Scientist: The target is an HTH arsR-type domain-containing protein from Pseudomonadota.

Target sequence: MLESDVQPLSAGQVEDVAEVFRLLGEPNRLRIVLACLDGAHEVGEIVERLGLSQSLTSHHLRLLRTARILRAERRGRHVAYALDDDHVRDVVANMVAHLTEAHDHHGHSHPPHDGDLDQSEGAER

Starting nanobody: EVQLVESGGGLVQTGDSLRLSCAASGSSSVPLSMAWFRQAPGKQRELVARVDILGYTEYADFAKVRFTISRDTAKQTVYLQMSSLRPEDTAVYYCAVIYGSREYWGQGTQVTVSS

The predicted pose of the binder on its target:
Amino acid sequence: MLESDVQPLSAGQVEDVAEVFRLLGEPNRLRIVLACLDGAHEVGEIVERLGLSQSLTSHHLRLLRTARILRAERRGRHVAYALDDDHVRDVVANMVAHLTEAHDHHGHSHPPHDGDLDQSEGAER
Amino acid sequence: EVQLVESGGGLVQTGDSLRLSCAASGSSSVPLSMAWFRQAPGKQRELVARVDILGYTEYADFAKVRFTISRDTAKQTVYLQMSSLRPEDTAVYYCAVIYGSREYWGQGTQVTVSS
Repeated sequence: MLESDVQPLSAGQVEDVAEVFRLLGEPNRLRIVLACLDGAHEVGEIVERLGLSQSLTSHHLRLLRTARILRAERRGRHVAYALDDDHVRDVVANMVAHLTEAHDHHGHSHPPHDGDLDQSEGAER
Repeated sequence: EVQLVESGGGLVQTGDSLRLSCAASGSSSVPLSMAWFRQAPGKQRELVARVDILGYTEYADFAKVRFTISRDTAKQTVYLQMSSLRPEDTAVYYCAVIYGSREYWGQGTQVTVSS
């Protein structure tokens, strides 16, 4: 393809995406992200909510910030953490919605979802 | 579109209890935060209680002892159990819900506590 055209993901970009999912796969880091889904929170608030040590929480926050999952926001003399953008928020919220929706199914009598069948069987290469 | 329907308000006596409900619908996503606010005549709207996606609750000082917030994630519903009601609790109570990056508000339900 020409250099000015859309390019496929590089191997390095695939590794970067995989790293995001690996970081979110650790339960305490995921709990930190979940706590920040509704807005910006200071380290002390996150520590209090989650019952983690301050040093462990600060370590996870640094990893999440470096990976651009969270960003630091200055609030006067305080620093708060929020989702870096809506993409990770949407991924996490959609996964929670998916798991909550599946919890409503009893006895396997619900009809299949149209879009899911197409995507899972033939549309992807 | 997202719809929030509050219910459970009304006229009660000092010392009574009420349970407010707010049902959210119209989104395929999950509520990230659900909250109750109140506004008395001539006063600013103030937080009563909030519950996040992890179930962590936050209460205003006046509510910590007498009010309990809870949520039912499967029904996308938030409740406010109010006990030992006092005339100063008289206000319009509003439900607020965060979906994605947006905050949505209900139309409010009146709570009136007579002496």

Colleague: All structures and binding outcomes here are computed predictions, not measurements.

Scientist: What does Y99M, in the binder's CDR3 loop, do?

Colleague: The predicted effect is neutral. A flexible side chain replaces an aromatic ring, but neither version has a reliable placement on the target, so there are no contacts to compare. The starting design remains the parent, the best design so far.

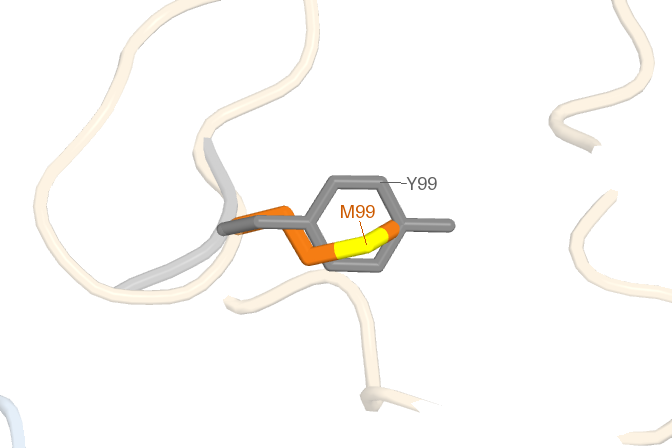
Y99M is shown with the old binder laid onto the new pose, the old side chain gray and the new orange; target residues, blue in close-ups, are too distant to appear. Throughout, dashed lines are the polar contacts of just the one model drawn; only those that persist from model to model count as bonds in the text.

Scientist: How about S28M in CDR1 together with I98L in CDR3?

Colleague: This pair has a negative predicted effect. The candidate, like the parent, cannot be placed with confidence, so contacts don't explain the decline. Both substitutions are dropped.

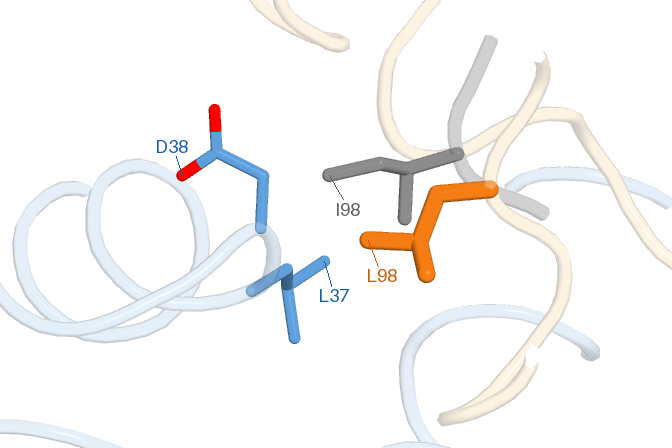
The binder's I98L is shown with target L37 and D38.

Scientist: What happens with L32S in CDR1 and Y56F in CDR2?

Colleague: The predicted effect is positive, and both carry forward. The binder now has a credible pose: its smaller S32 rests against target L37 and D38, while F56, lacking tyrosine's hydroxyl, lies against target R49 and L50. Less bulk at 32 may let the loop settle, though this candidate cannot separate the two substitutions.

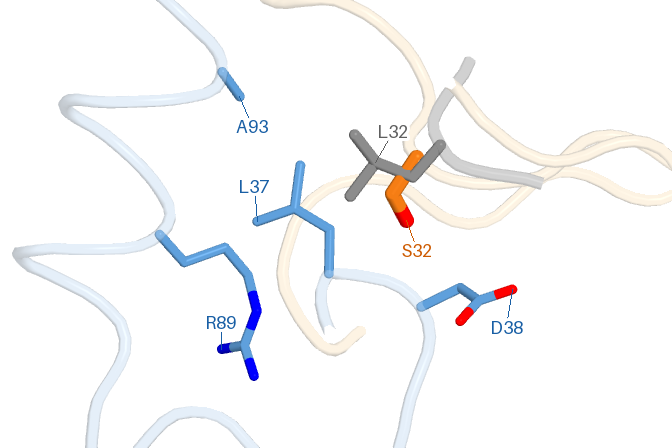
The binder's L32S is shown with target L37, D38, R89 and A93.

Scientist: And R50K in CDR2, combined with Y99M?

Colleague: Together they have a positive predicted effect and join the parent. Binder K50 only grazes target D38, as the arginine does, and neither residue at 99 holds a consistent contact. The pose moves, however, bringing binder I98 against D38. That may be the benefit, but I can't assign it to either substitution.

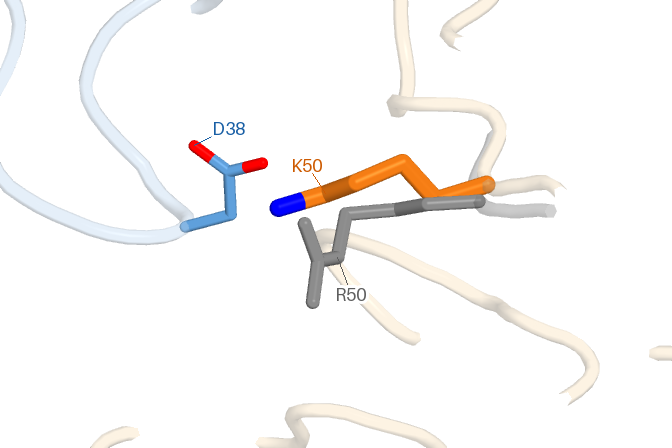
The binder's R50K is shown with target D38.

Scientist: What about V30I in CDR1 with D52N in CDR2?

Colleague: The predicted effect is strongly negative, so the parent stays. There, binder V30 nestles against target A93, V96 and A97, and binder D52 forms a salt bridge with target R49. The candidate loses any dependable pose. Asparagine removes the bridge's negative charge and isoleucine may crowd the hydrophobic patch; either could be responsible.

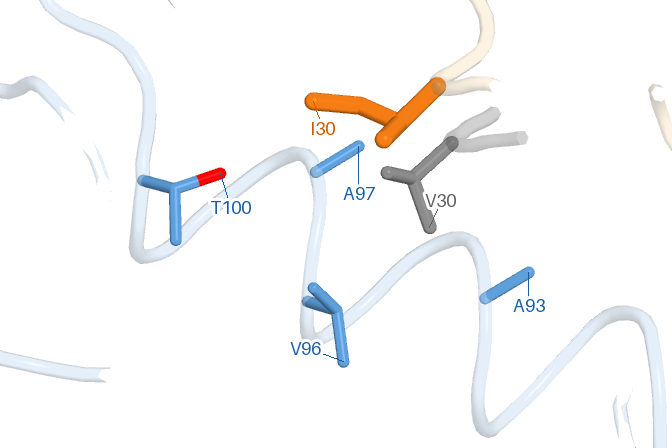
The binder's V30I is shown with target A93, V96, A97 and T100.

Scientist: How does S32A fare alone?

Colleague: Its predicted effect is positive, and A32 enters the parent. Alanine touches the same target residues as serine, L37 and D38. My inference is that a methyl group suits the nonpolar L37 and avoids burying a hydroxyl, while staying small.

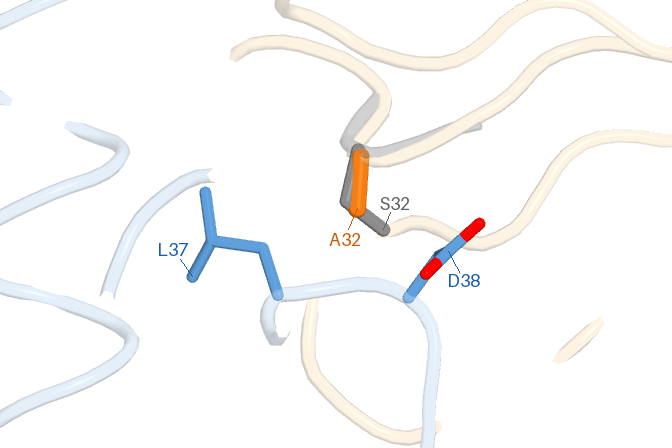
The binder's S32A is shown with target L37 and D38.

Scientist: What does S28G do?

Colleague: It is neutral in the prediction and isn't kept. Serine and glycine both merely brush target N94 and A97, so this side chain seems to contribute little in the current parent.

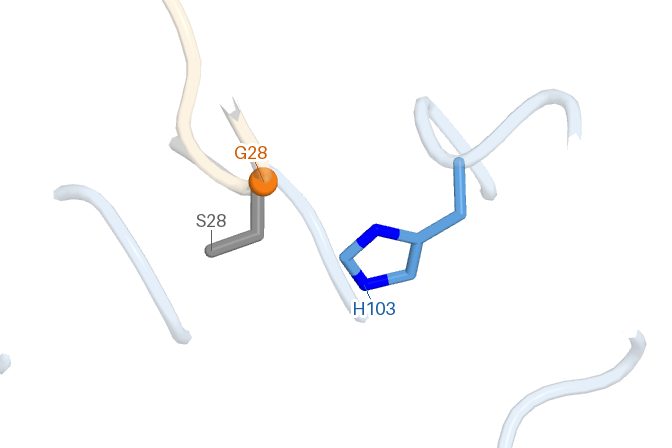
The binder's S28G is shown with target H103.

Scientist: Suppose CDR1 takes both S29Y and A32F?

Colleague: That has a strongly negative predicted effect, and neither stays. Binder Y29 preserves serine's hydrogen bond to target N94 and leans on A93 and N94. Binder F32 reaches beyond target L37 and D38 to R89 and A93. But the pose moves, and binder V30 loses its packing against target A93 and A97. The added bulk may displace a good existing fit.

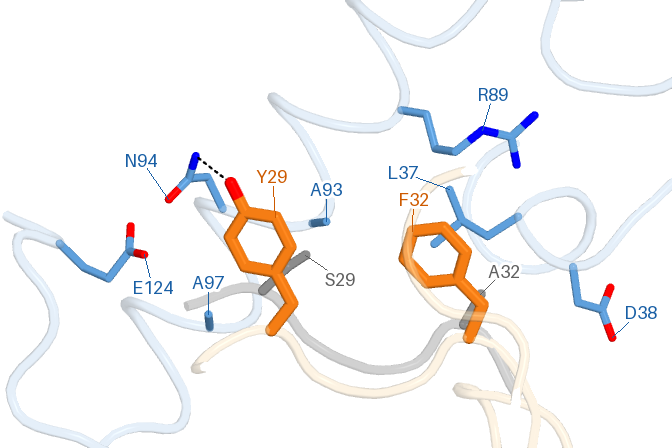
The binder's A32F and S29Y are shown with target residues including L37, D38, R89, A93 and N94.

Scientist: And A32I by itself?

Colleague: The predicted effect is strongly negative, so alanine remains. Isoleucine keeps target L37 but trades D38 for R89, and binder S33 and I98 also come away from D38. The branched side chain probably props the binder off that aspartate.

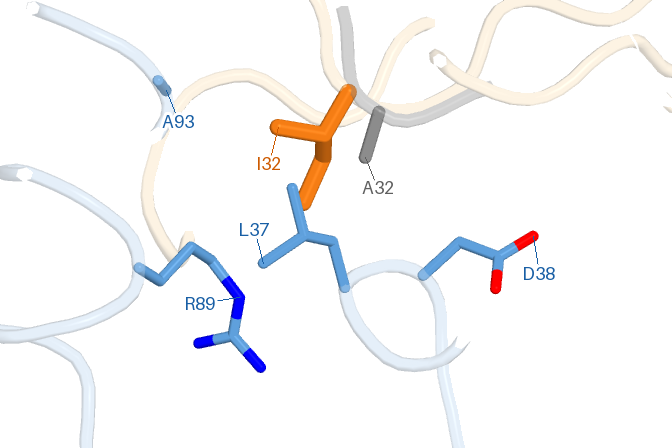
The binder's A32I is shown with target L37, D38, R89 and A93.

Scientist: What comes of S28D?

Colleague: Essentially no predicted change, and the parent keeps serine. Aspartate makes the same glancing contact with target N94 and A97, apparently finding no partner for its charge.

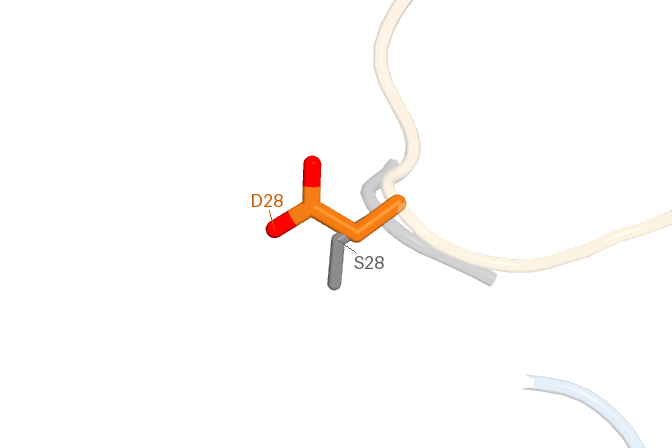
The binder's S28D is shown with no target residue near enough to draw.

Scientist: How about A32L, which restores the starting residue?

Colleague: Its predicted effect is strongly negative, and it is discarded. Where alanine meets target L37 and D38, leucine meets L37, R89 and A93. The binder shifts, and its S29 loses the hydrogen bond to target N94. Together with isoleucine, this suggests that hydrophobicity cannot make up for excess size here.

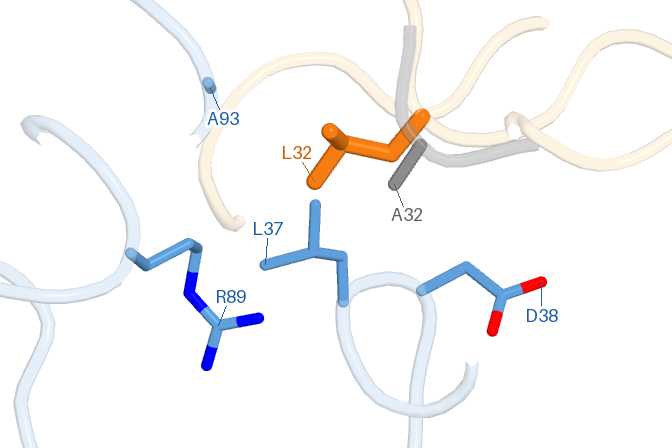
The binder's A32L is shown with target L37, D38, R89 and A93.

Scientist: In CDR3, what does I98R do?

Colleague: The predicted effect is negative, so I98 stays. Arginine lies against target D38 just as isoleucine does, but no salt bridge appears. Putting opposite charges near each other doesn't guarantee the geometry to pair them.

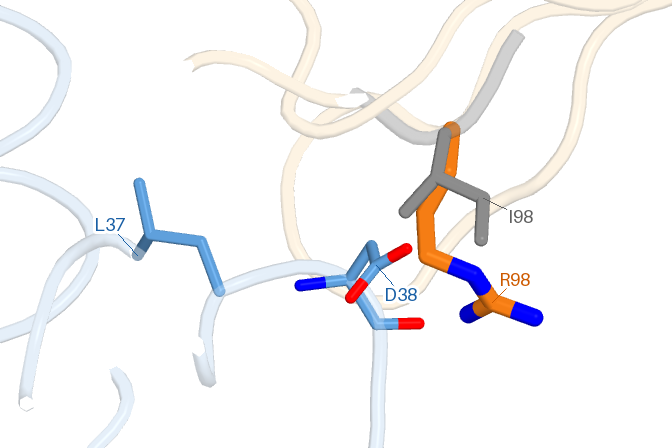
The binder's I98R is shown with target L37 and D38.

Scientist: And I98H?

Colleague: Histidine also has a negative predicted effect and is dropped. It still touches target D38, so the contacts don't explain the loss. Isoleucine's particular shape may simply fit better than either replacement.

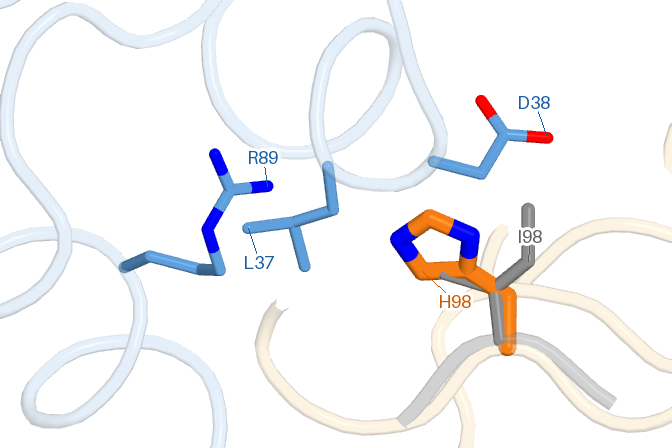
The binder's I98H is shown with target L37, D38 and R89.

Scientist: What happens with S29W in CDR1?

Colleague: The predicted effect is strongly positive, making this the new parent. Tryptophan gives up serine's hydrogen bond to target N94 and lies against D90 and A93. Binder S28 now hydrogen bonds to N94, including through backbone, and binder V30 exchanges packing against target A93 for a backbone-to-backbone hydrogen bond with it. The broad ring seems to reseat the loop along the target helix.

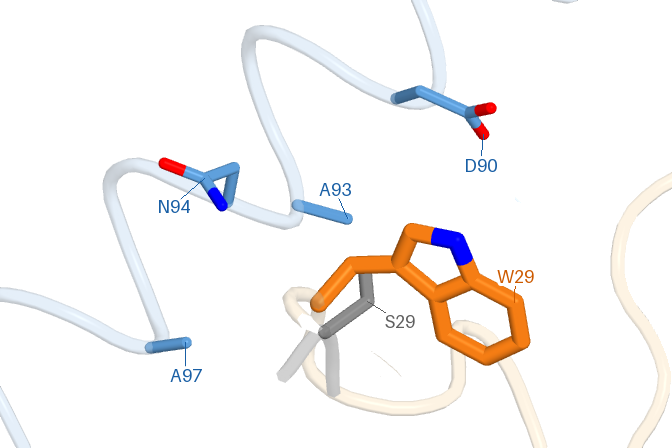
The binder's S29W is shown with target D90, A93, N94 and A97.

Scientist: What about A32P with I53Q in CDR2?

Colleague: For this pair the predicted effect is strongly negative, and the parent stands. Proline retains target L37 and D38, but glutamine replaces isoleucine's hydrophobic contacts with target L34, L37 and V96 with a hydrogen bond to the L34 backbone. Binder F56 gains target L50 and binder M99 gains target D90. Meanwhile, the binder loses S28's backbone hydrogen bond to N94, W29's contact with D90 and D52's salt bridge to R49. Proline's rigidity, a polar group in a greasy patch, or both could be the cause.

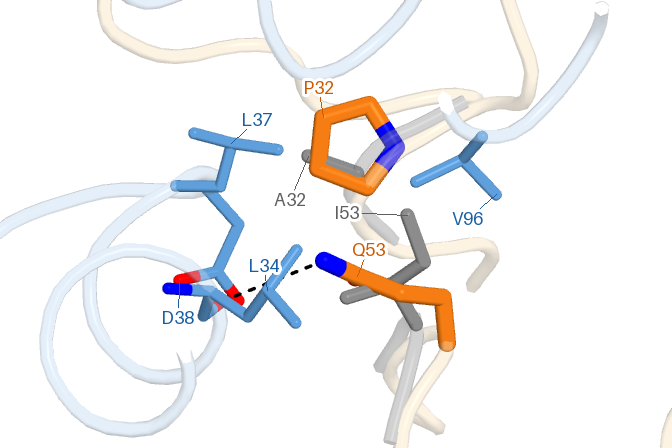
The binder's I53Q and A32P are shown with target L34, L37, D38 and V96.

Scientist: And A32I combined with M99Y?

Colleague: The predicted effect is strongly negative, and neither is kept. In the parent, binder A32 sits against target L37 and D38, and binder M99 against target R89; the candidate has no trustworthy placement. A32I alone is damaging in an earlier parent, so it may suffice here, leaving tyrosine's share unknown.

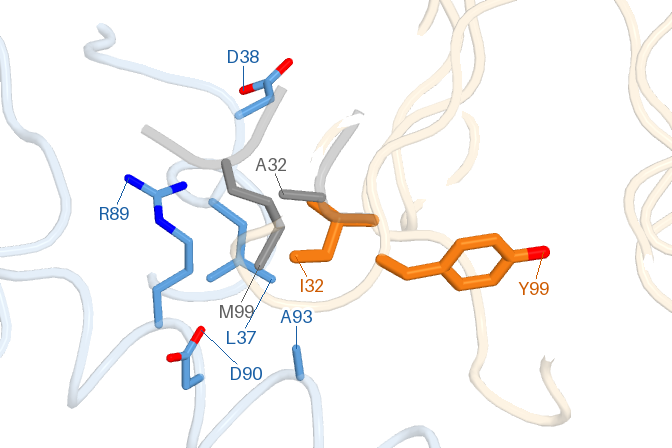
The binder's A32I and M99Y are shown with target L37, D38, R89, D90 and A93.

Scientist: Which design comes out best overall?

Colleague: The one carrying S29W, L32A, R50K, Y56F and Y99M. Relative to the start, their combined predicted effect is strongly positive, and the interface is modelled with confidence.

Final nanobody: EVQLVESGGGLVQTGDSLRLSCAASGSSWVPASMAWFRQAPGKQRELVAKVDILGFTEYADFAKVRFTISRDTAKQTVYLQMSSLRPEDTAVYYCAVIMGSREYWGQGTQVTVSS

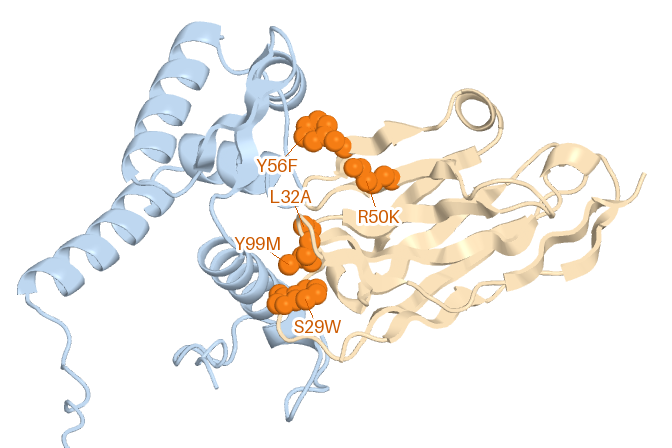
The whole final complex is shown with the target pale blue, the binder pale orange and side chains that differ from the start as orange spheres.

Scientist: So what does this target want from a binder?

Colleague: In CDR1, the predictions favor tryptophan at 29 against target D90 and A93, and a small alanine at 32 against target L37 and D38. Single substitutions support both. Alongside them, binder S28 hydrogen bonds to target N94, while binder V30 bonds to the target's A93 backbone and covers V96 and A97.

In CDR2, the modelled interface puts hydrophobic I53 and L54 on the target patch around L34, and aromatic F56 against target R49. Binder D52 and E58 form salt bridges with R49, although E58 also sits near the like-charged target E45. Target D38 is ringed by the binder's K50 salt bridge, hydrogen bonds from S33 and the G100 backbone, and I98. Binder M99 meets target R89, and binder R102 pairs with target D86 and D90 despite R89's nearby positive charge. Most of these roles are read from the structure without an isolating substitution.

The predictions disfavor bulk at binder position 32 and arginine or histidine at 98. Less certainly, since the evidence comes from paired substitutions, they argue against neutralizing D52 or making I53 polar. They favor additions that preserve the fit around target D38, R49 and the helix bearing A93.